# Design review: a minibinder against an Actinomycetes cupin domain

The target is a cupin domain from Actinomycetes.

Target sequence: MSAEHSHHIENPNSTTPPPQIEMIGSVPNARQIPDGAEAMTLLVTLPPGCEGAPPHRHSGPAYGYVIKGSMVFELEGEPARVLKAGETFWEPGGDVIHYQDGNALTDAESQFVVTMFCAPGQPMLIPVSAEELEERKDRRAPRA

Starting binder: MTLLERVEAYLKGDYEEPYKLFKDLFQGKGVTDEDIKDLEENIDKYSEAEQAWIRFIIRVAKAQ

Folding the sequences together gives this model.
């Protein structure tokens, strides 16, 4: 402090401007991170029209942020959404199928960053077989 | 193991070796032009769902 305490109004240049802080995402009741998980951060660049990964699962939760452009985001049981730059997304992982993470733009690049928490010995992307996709298709929200 | 063998293990649910597959792939490690050619030459041997994964892997590998 505190030499500034006696001069604090008269010498405003002795302090830096405070940060501007905005909460852009919050996940109540977030799923527990698997014990011993590895946290991994991926920067994903989607060329125009890129479909992204095939339907998959994650062994633990993932939390991401769209840096530029737009991505299609769809989890089993929820309608597909188009996320724009500045928006966040959450994946609980576990049994939930992640159906879409492709570029919503046909004429420009999109980019997102995601941190995922993977259980030991499990791949980042767990494939879902054609048989299981067929068995689970009615759990997928209607696509408009 | 070749890349094709690693991908086959991954698709069958053998995750000990495939755990490293995507980590290597996303770090630009362990993939050669010969590996990519091997995937491209053999892709028709797999189911439609498996081909989707192989195409995804080829695209990521080529982007390195």
């Amino acid at each position: 402090m505190s030499a500034e305490h006696s001069h604090h109004i008269e010498n405003p240049n002795s302090t830096t401007p405070p940060p501007q802080i905005e909460m852009i995402g919050s996940v109540p009741n977030a799923r527990q991170i698997p014990d011993g998980a590895e946290a991994m951060t991926l920067l994903v660049t989607l060329p125009p029209g890129c479909e992204g990964a095939p339907p998959h699962r994650h062994s633990g939760p993932a939390y991401g942020y769209v840096i530029k452009g737009s991505m299609v985001f769809e989890l089993e049981g929820e309608p597909a959404r188009v996320l724009k730059a500045g928006e966040t997304f959450w994946e609980p992982g576990g049994d939930v199928i992640h159906y879409q993470d492709g570029n919503a733009l046909t004429d420009a690049e999109s980019q997102f960053v995601v941190t995922m928490f993977c259980a030991p010995g499990q791949p980042m992307l767990i494939p879902v077989s054609a048989e299981e996709l067929e068995e689970r298709k009615d759990r997928r929200a209607p696509r408009a | 193991m070749t890349l094709l063998e690693r991908v086959e293990a991954y698709l069958k649910g053998d995750y000990e070796e495939p755990y490293k597959l995507f980590k290597d792939l996303f770090q630009g490690k362990g993939v050669t032009d010969e590996d990519i050619k091997d995937l491209e030459e053999n892709i028709d041997k797999y189911s439609e769902a498996e081909q989707a994964w192989i195409r995804f892997i080829i695209r990521v590998a080529k982007a390195q």

All structures and binding changes here are computed by a model that judges predicted interfaces; none is measured.

## Helices 2 and 4 against the target

The first step is Lys23Phe/Arg59Thr. In the starting binder, Lys23 on helix 2 forms a salt bridge with target Glu38 and rests against Met124, while binder Arg59 on helix 4 grazes target Gly52. In the mutant, predicted binding is preserved, and the start remains the incumbent, the design that new swaps build on. Phe23 keeps the methionine contact, and Thr59 has no steady partner. The salt bridge may be dispensable, or nonpolar packing may offset its loss.

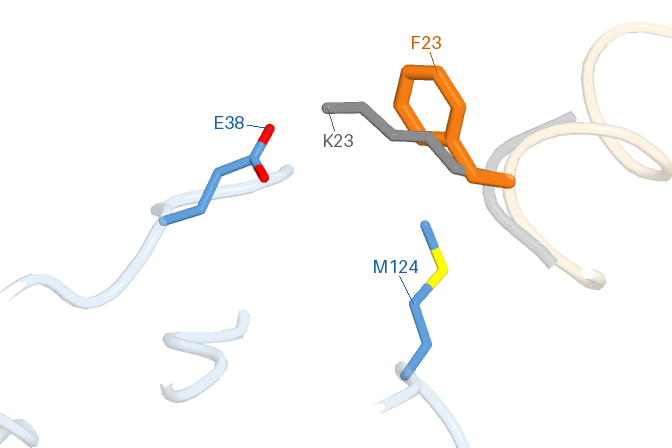
Lys23Phe beside target Glu38 and Met124, with the old side chain gray, the new one orange and target residues blue. The close-ups each come from a single predicted structure, whose polar contacts are dashed; a bond that most other predictions lack is treated as absent in the text.

Tyr19His/Trp53Val replaces two aromatics. Binder Tyr19 on helix 2 hydrogen-bonds to target Glu38 and lies against Gly121 and Gln122; binder Trp53 on helix 4 spans target Pro54, His56, Leu125 and Pro127. Under these swaps, predicted affinity goes down. The model cannot place this variant reliably, so its contacts are unknown. Valine probably covers too little of the indole's surface, though either swap could contribute.

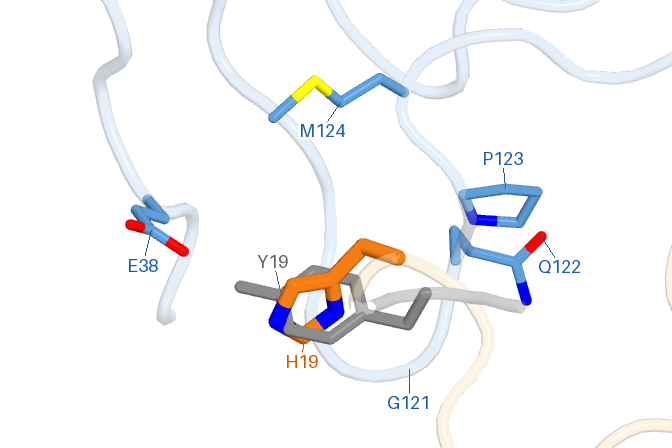
Tyr19His with target Glu38 and the stretch from Gly121 to Met124.

Tyr15Glu/Ala49Tyr alters a helix 2 residue resting on target Pro123 and a helix 4 residue resting on target Ala130. The variant yields predicted parity and is not kept. Tyr49 hydrogen-bonds to the backbone of target Val128 and also reaches Ser129, Ala130 and Leu133, while Glu15 only brushes target Gly121. A gain and a loss may cancel, or neither swap may matter much.

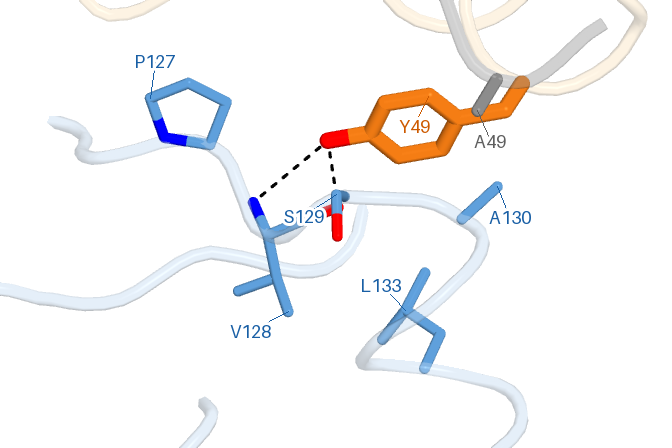
Ala49Tyr with target Pro127 through Ala130, and Leu133.

## The loop before helix 4 and the nearby helical faces

Ser47Asp changes a binder loop residue with no lasting target contact. The predicted affinity it confers exceeds the incumbent's, and Asp47 is carried forward. The aspartate just reaches target Ala130, too light a touch to explain the gain. One possibility is that its carboxylate stabilizes the start of helix 4, where negative charge is generally favorable.

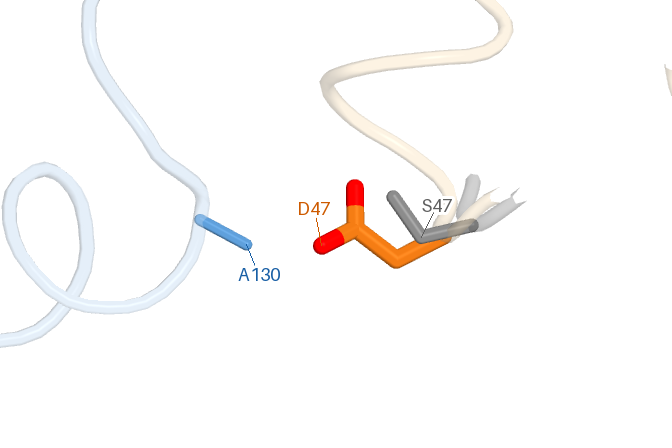
Ser47Asp near target Ala130.

Next comes Tyr19Phe/Asp47Arg. In this incumbent, Tyr19 lies along target Gly121, Gln122 and Pro123, and Asp47 skims target Ala130. The mutant's computed binding is diminished. Phe19, lacking the hydroxyl, sits against target Met40 and Gln122, and Arg47 finds no stable contact. Reversing the loop's charge plausibly undoes the previous gain, but the two effects are not separated.

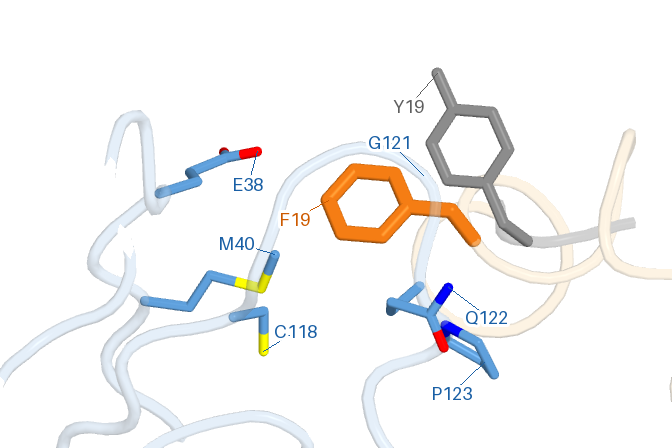
Tyr19Phe among target Glu38, Met40, Cys118 and Gly121 through Pro123.

Tyr19Ser/Lys23Phe takes the ring away from target Gly121, Gln122 and Pro123, and the lysine away from target Glu38 and Met124. Modelled affinity holds steady, and the incumbent stays. Ser19 meets its old partners only faintly, Phe23 leans on target Met124, and binder Tyr10 stops packing against target Leu125. Neither original side chain seems essential, at least when they are replaced together.

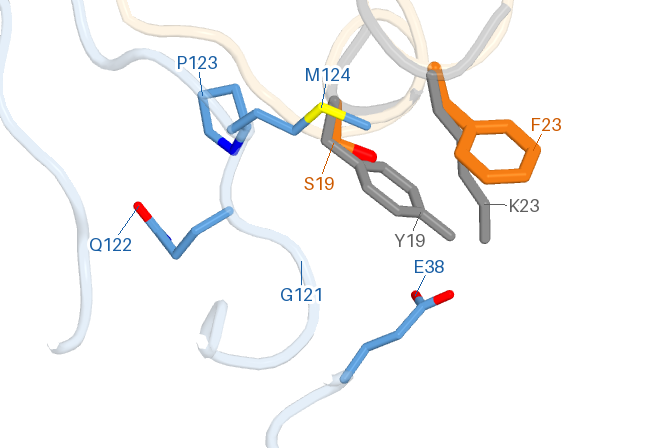
Tyr19Ser/Lys23Phe with target Glu38 and Gly121 through Met124.

Asp47Gln/Phe56Tyr removes the charge near target Ala130 and adds a hydroxyl to the helix 4 ring covering target Gly52, Ala53, Pro54 and Leu125. The result is a predicted affinity loss. Tyr56 keeps the same partners, Gln47 loses touch with the target, and binder Phe22 gains contact with target Met124. Since the ring's contacts survive, the missing aspartate is the likelier cause.

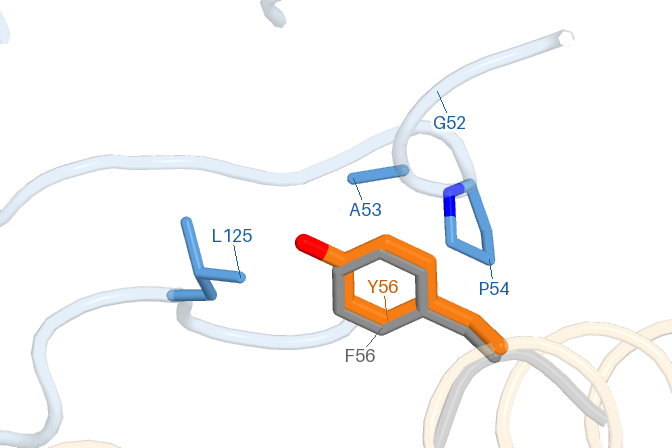
Phe56Tyr against target Gly52, Ala53, Pro54 and Leu125.

## Around target Pro123, Pro54 and Pro127

Pro18Gly/Lys20Ala changes two helix 2 residues, neither in steady contact with the target. The pair's expected affinity exceeds the incumbent's, and both swaps are carried forward. Gly18 lightly meets target Pro123, while Ala20 stays clear. Binder Tyr19 now contacts and hydrogen-bonds to target Glu38, although binder Tyr10 and Phe22 lose packing on target Leu125. Removing the proline ring may let the helix settle differently, but this step alone cannot assign credit.

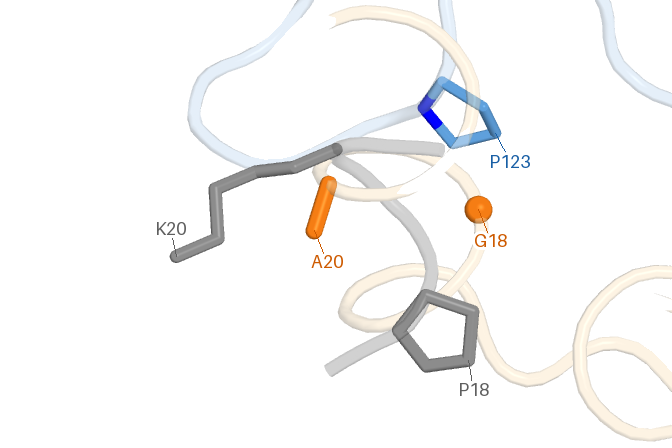
Pro18Gly/Lys20Ala with target Pro123.

Trp53Tyr/Arg59Leu shrinks the aromatic lying across target Pro54, His56, Leu125 and Pro127, and replaces the arginine grazing target Gly52. Predicted binding is diminished in this mutant. Tyr53 keeps both prolines and hydrogen-bonds to the backbone of target Pro55, but gives up His56 and Leu125. Leu59 makes no lasting contact, and binder Phe22 returns to target Leu125. The new hydrogen bond apparently cannot replace the breadth of the indole.

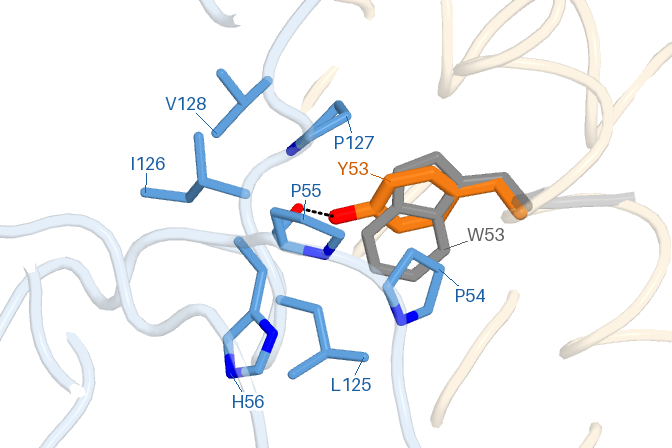
Trp53Tyr with target Pro54 through His56 and Leu125 through Val128.

Leu11Ser/Phe56Asn makes two nonpolar positions polar. Leu11 on helix 1 touches target Pro127, and Phe56 covers target Gly52, Ala53, Pro54 and Leu125. Under this pair, computed affinity falls steeply. No trustworthy bound arrangement emerges. Small polar side chains probably suit this nonpolar surface poorly, and may also loosen the packing between the binder's helices.

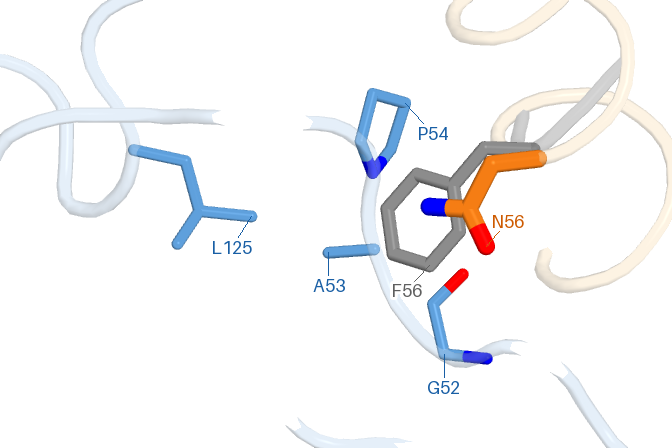
Phe56Asn, laid onto the earlier design's pose, with target Gly52, Ala53, Pro54 and Leu125.

In Tyr15His/Trp53Ala, the outgoing tyrosine rests on target Gln122 and Pro123, and the tryptophan bridges the target loops bearing Pro54 and Pro127. The variant shows a large predicted loss. His15 keeps its partners and adds a hydrogen bond to target Gln122, whereas binder Ala53 scarcely reaches target Pro54, and binder Ala52 loses that proline. The vanished indole surface is the most plausible cause.

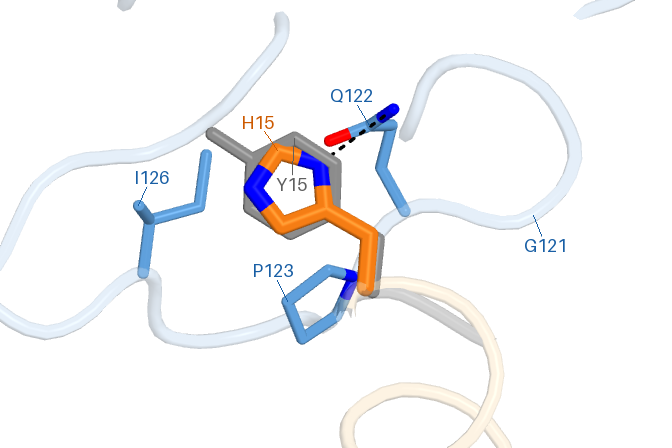
Tyr15His beside target Gly121, Gln122, Pro123 and Ile126.

## Along the target loop from Gly121 to Pro127

Tyr10Phe/Tyr15Gly changes two tyrosines. Tyr10 on helix 1 hydrogen-bonds to the backbone of target Leu125 and touches Pro127; Tyr15 lies on target Gln122 and Pro123. The resulting predicted affinity about equals the incumbent's, so neither swap is kept. Phe10 retains target Pro127 without the hydrogen bond, and Gly15 brushes target Gly121 and Pro123. Target Leu125 trades binder Phe56 for Phe22 and Phe26. Both changes may be harmless, or their effects may offset each other.

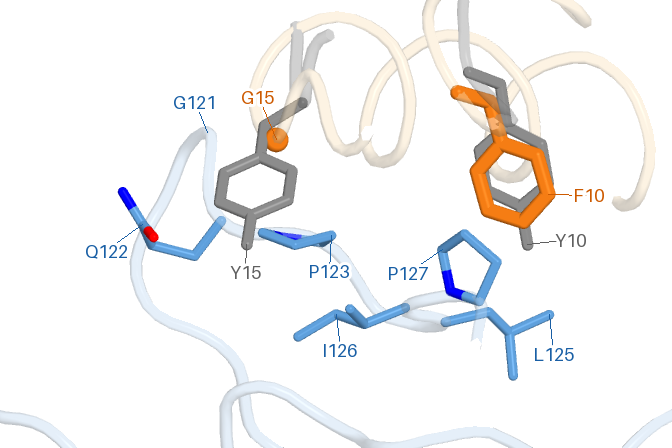
Tyr10Phe/Tyr15Gly with target Gly121 through Pro123 and Leu125 through Pro127.

Leu11Lys/Phe22Met replaces the leucine against target Pro127 and a helix 2 ring that only skims target Met124 and Leu125. The mutant's modelled binding is greatly diminished. Lys11 holds no steady contact, Met22 lightly touches target Pro123 through Leu125, and binder Phe26 gains target Leu125. These modest shifts hardly explain so large a drop; the swaps may also disturb the binder's own core.

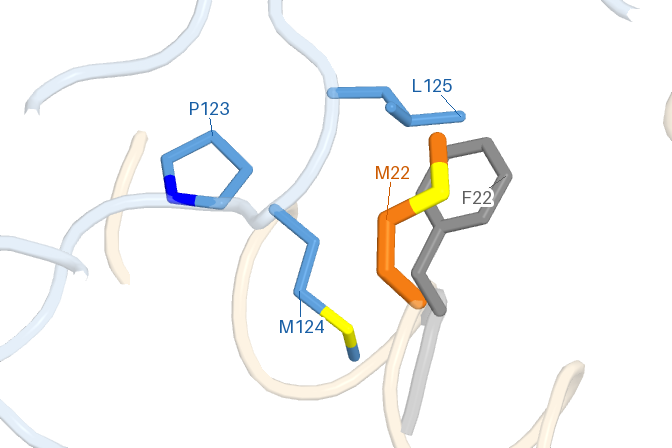
Phe22Met near target Pro123, Met124 and Leu125.

Leu11Lys/Lys23Asp repeats the swap beside target Pro127 and reverses the charge paired with target Glu38. Here expected affinity goes down sharply. Lys11 again lacks a partner, Asp23 rests on target Met124 with no salt bridge, and binder Tyr19 lets go of target Glu38. Repulsion between carboxylates may contribute. Lys11 is common to two large losses, which makes it suspect, although it is not tested alone.

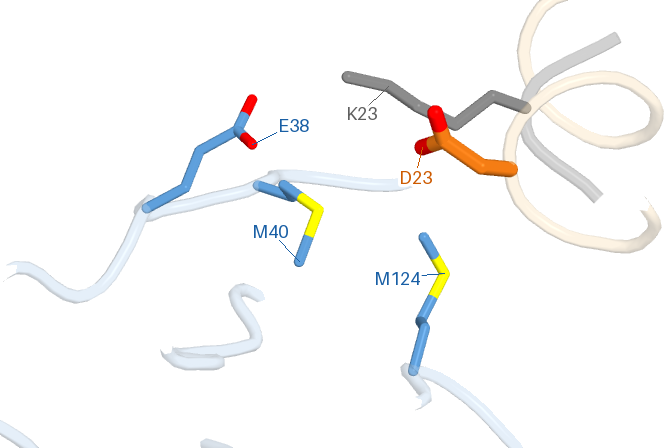
Lys23Asp with target Glu38, Met40 and Met124.

Trp53Leu, a single swap, puts an aliphatic side chain where the indole meets target Pro54, His56, Leu125 and Pro127. Its predicted affinity trails the incumbent's by a wide margin. Leu53 keeps only target Pro127, binder Tyr10 loses that proline, and helix 2 rearranges its contacts around target Gly121. Being hydrophobic is evidently not enough here: the site seems to need a broad, flat ring that reaches both target loops.

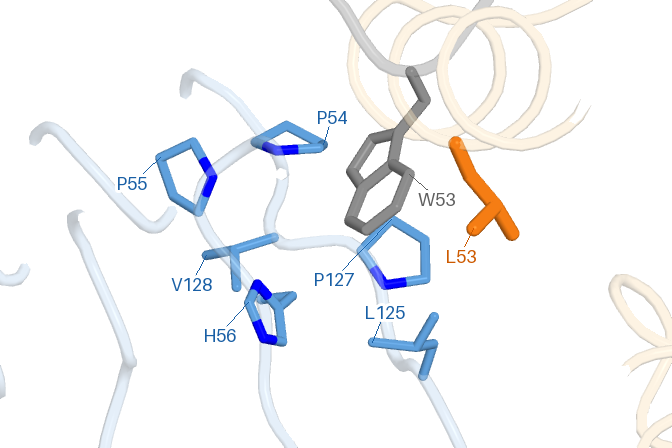
Trp53Leu with target Pro54 through His56, Leu125, Pro127 and Val128.

## The start of helix 2 and the face of helix 4

Tyr15Gly/Ala20Lys removes the ring lying on target Gln122 and Pro123, and restores lysine at a position with no steady target contact. The variant brings a predicted gain and becomes the incumbent. Gly15 grazes target Gly121 through Pro123, and Lys20 stays clear. Binder Glu16 forms a backbone-to-backbone hydrogen bond with target Gly121, while binder Tyr19 sheds some packing. Glycine may let the main chains approach, but it gave only parity alongside Tyr10Phe, so the accompanying swap seems to matter.

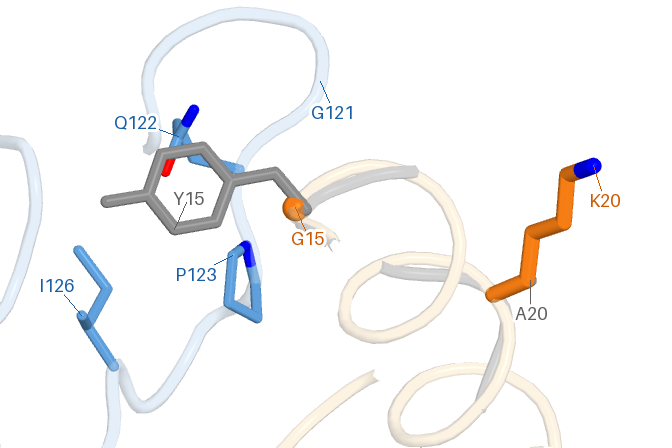
Tyr15Gly/Ala20Lys with target Gly121, Gln122, Pro123 and Ile126.

Phe56Tyr now comes alone, at the ring covering target Gly52, Ala53, Pro54 and Leu125. Computed binding is preserved, and the incumbent keeps Phe56. Tyr56 meets the same residues, so the hydroxyl appears tolerated without adding anything. This supports attributing the earlier Asp47Gln/Phe56Tyr loss to position 47, though the background differs.

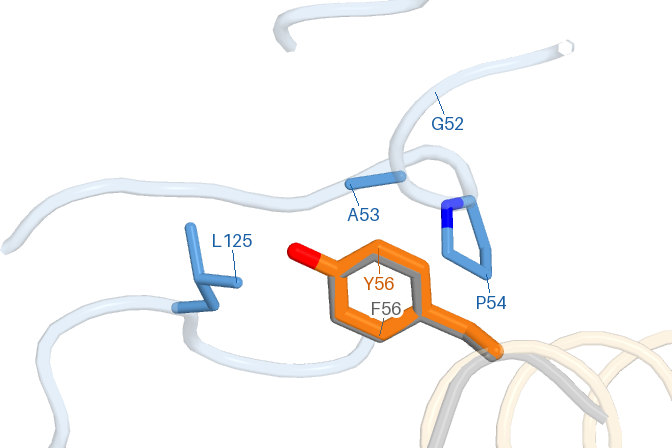
Phe56Tyr over target Gly52, Ala53, Pro54 and Leu125.

Gly18Val/Asp47Val puts branched side chains at two light contacts, with target Pro123 and Ala130 respectively. Under these swaps, predicted affinity goes far down. Val18 presses against target Pro123 and Ile126, and Val47 has no stable partner. The hydrogen bonds from binder Glu16 to target Gly121 and from binder Tyr19 to target Glu38 both disappear. Bulk at position 18 may wedge the backbones apart, and losing Asp47 probably adds to the cost.

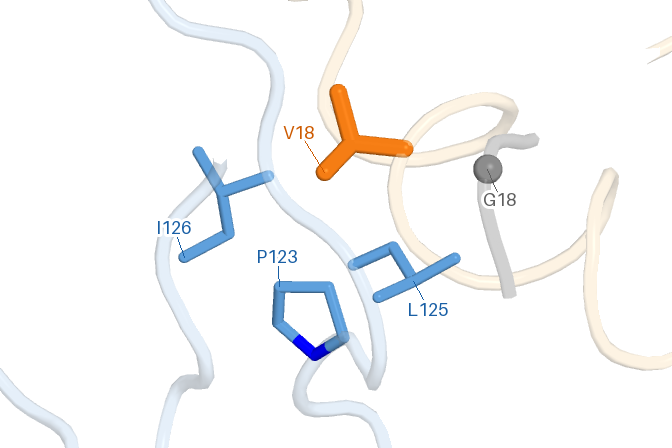
Gly18Val beside target Pro123, Leu125 and Ile126.

## The whole interface

The best design is the incumbent produced by Tyr15Gly/Ala20Lys. It differs from the start by Tyr15Gly/Pro18Gly/Ser47Asp, its predicted binding is far better, and its interface is modelled with confidence.

Final binder: MTLLERVEAYLKGDGEEGYKLFKDLFQGKGVTDEDIKDLEENIDKYDEAEQAWIRFIIRVAKAQ

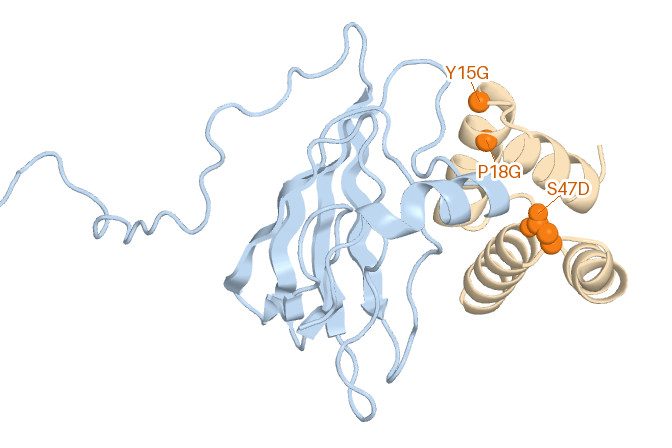
The final complex, with the target pale blue, the binder pale orange and side chains that differ from the start as orange spheres.

The predictions favor aromatic cover over the target's two proline-bearing loops. Binder Trp53 is the clearest requirement, since every variant replacing it ranks lower. Position 56 accepts phenylalanine or tyrosine, and position 11 appears to want its nonpolar leucine, though that evidence comes from paired swaps. Binder Tyr10 hydrogen-bonds to the backbone of target Leu125, but its hydroxyl is not shown to be essential. Binder Phe26, on target Leu42 and Met124, and binder Ala52, on target Pro54, supply packing that no swap tests.

Beside target Gly121 through Pro123, the predictions favor little bulk, with glycine at binder positions 15 and 18 and a backbone hydrogen bond from Glu16. They also favor aspartate at binder position 47. Binder Tyr19 and Lys23 engage target Glu38, yet tolerate some replacement.

On this computed evidence, avoid shrinking binder Trp53. Treat polar residues at 11, a small polar residue at 56, valine at 18, methionine at 22, an acid at 23 and the loss of Asp47 as risks, each seen only alongside another swap.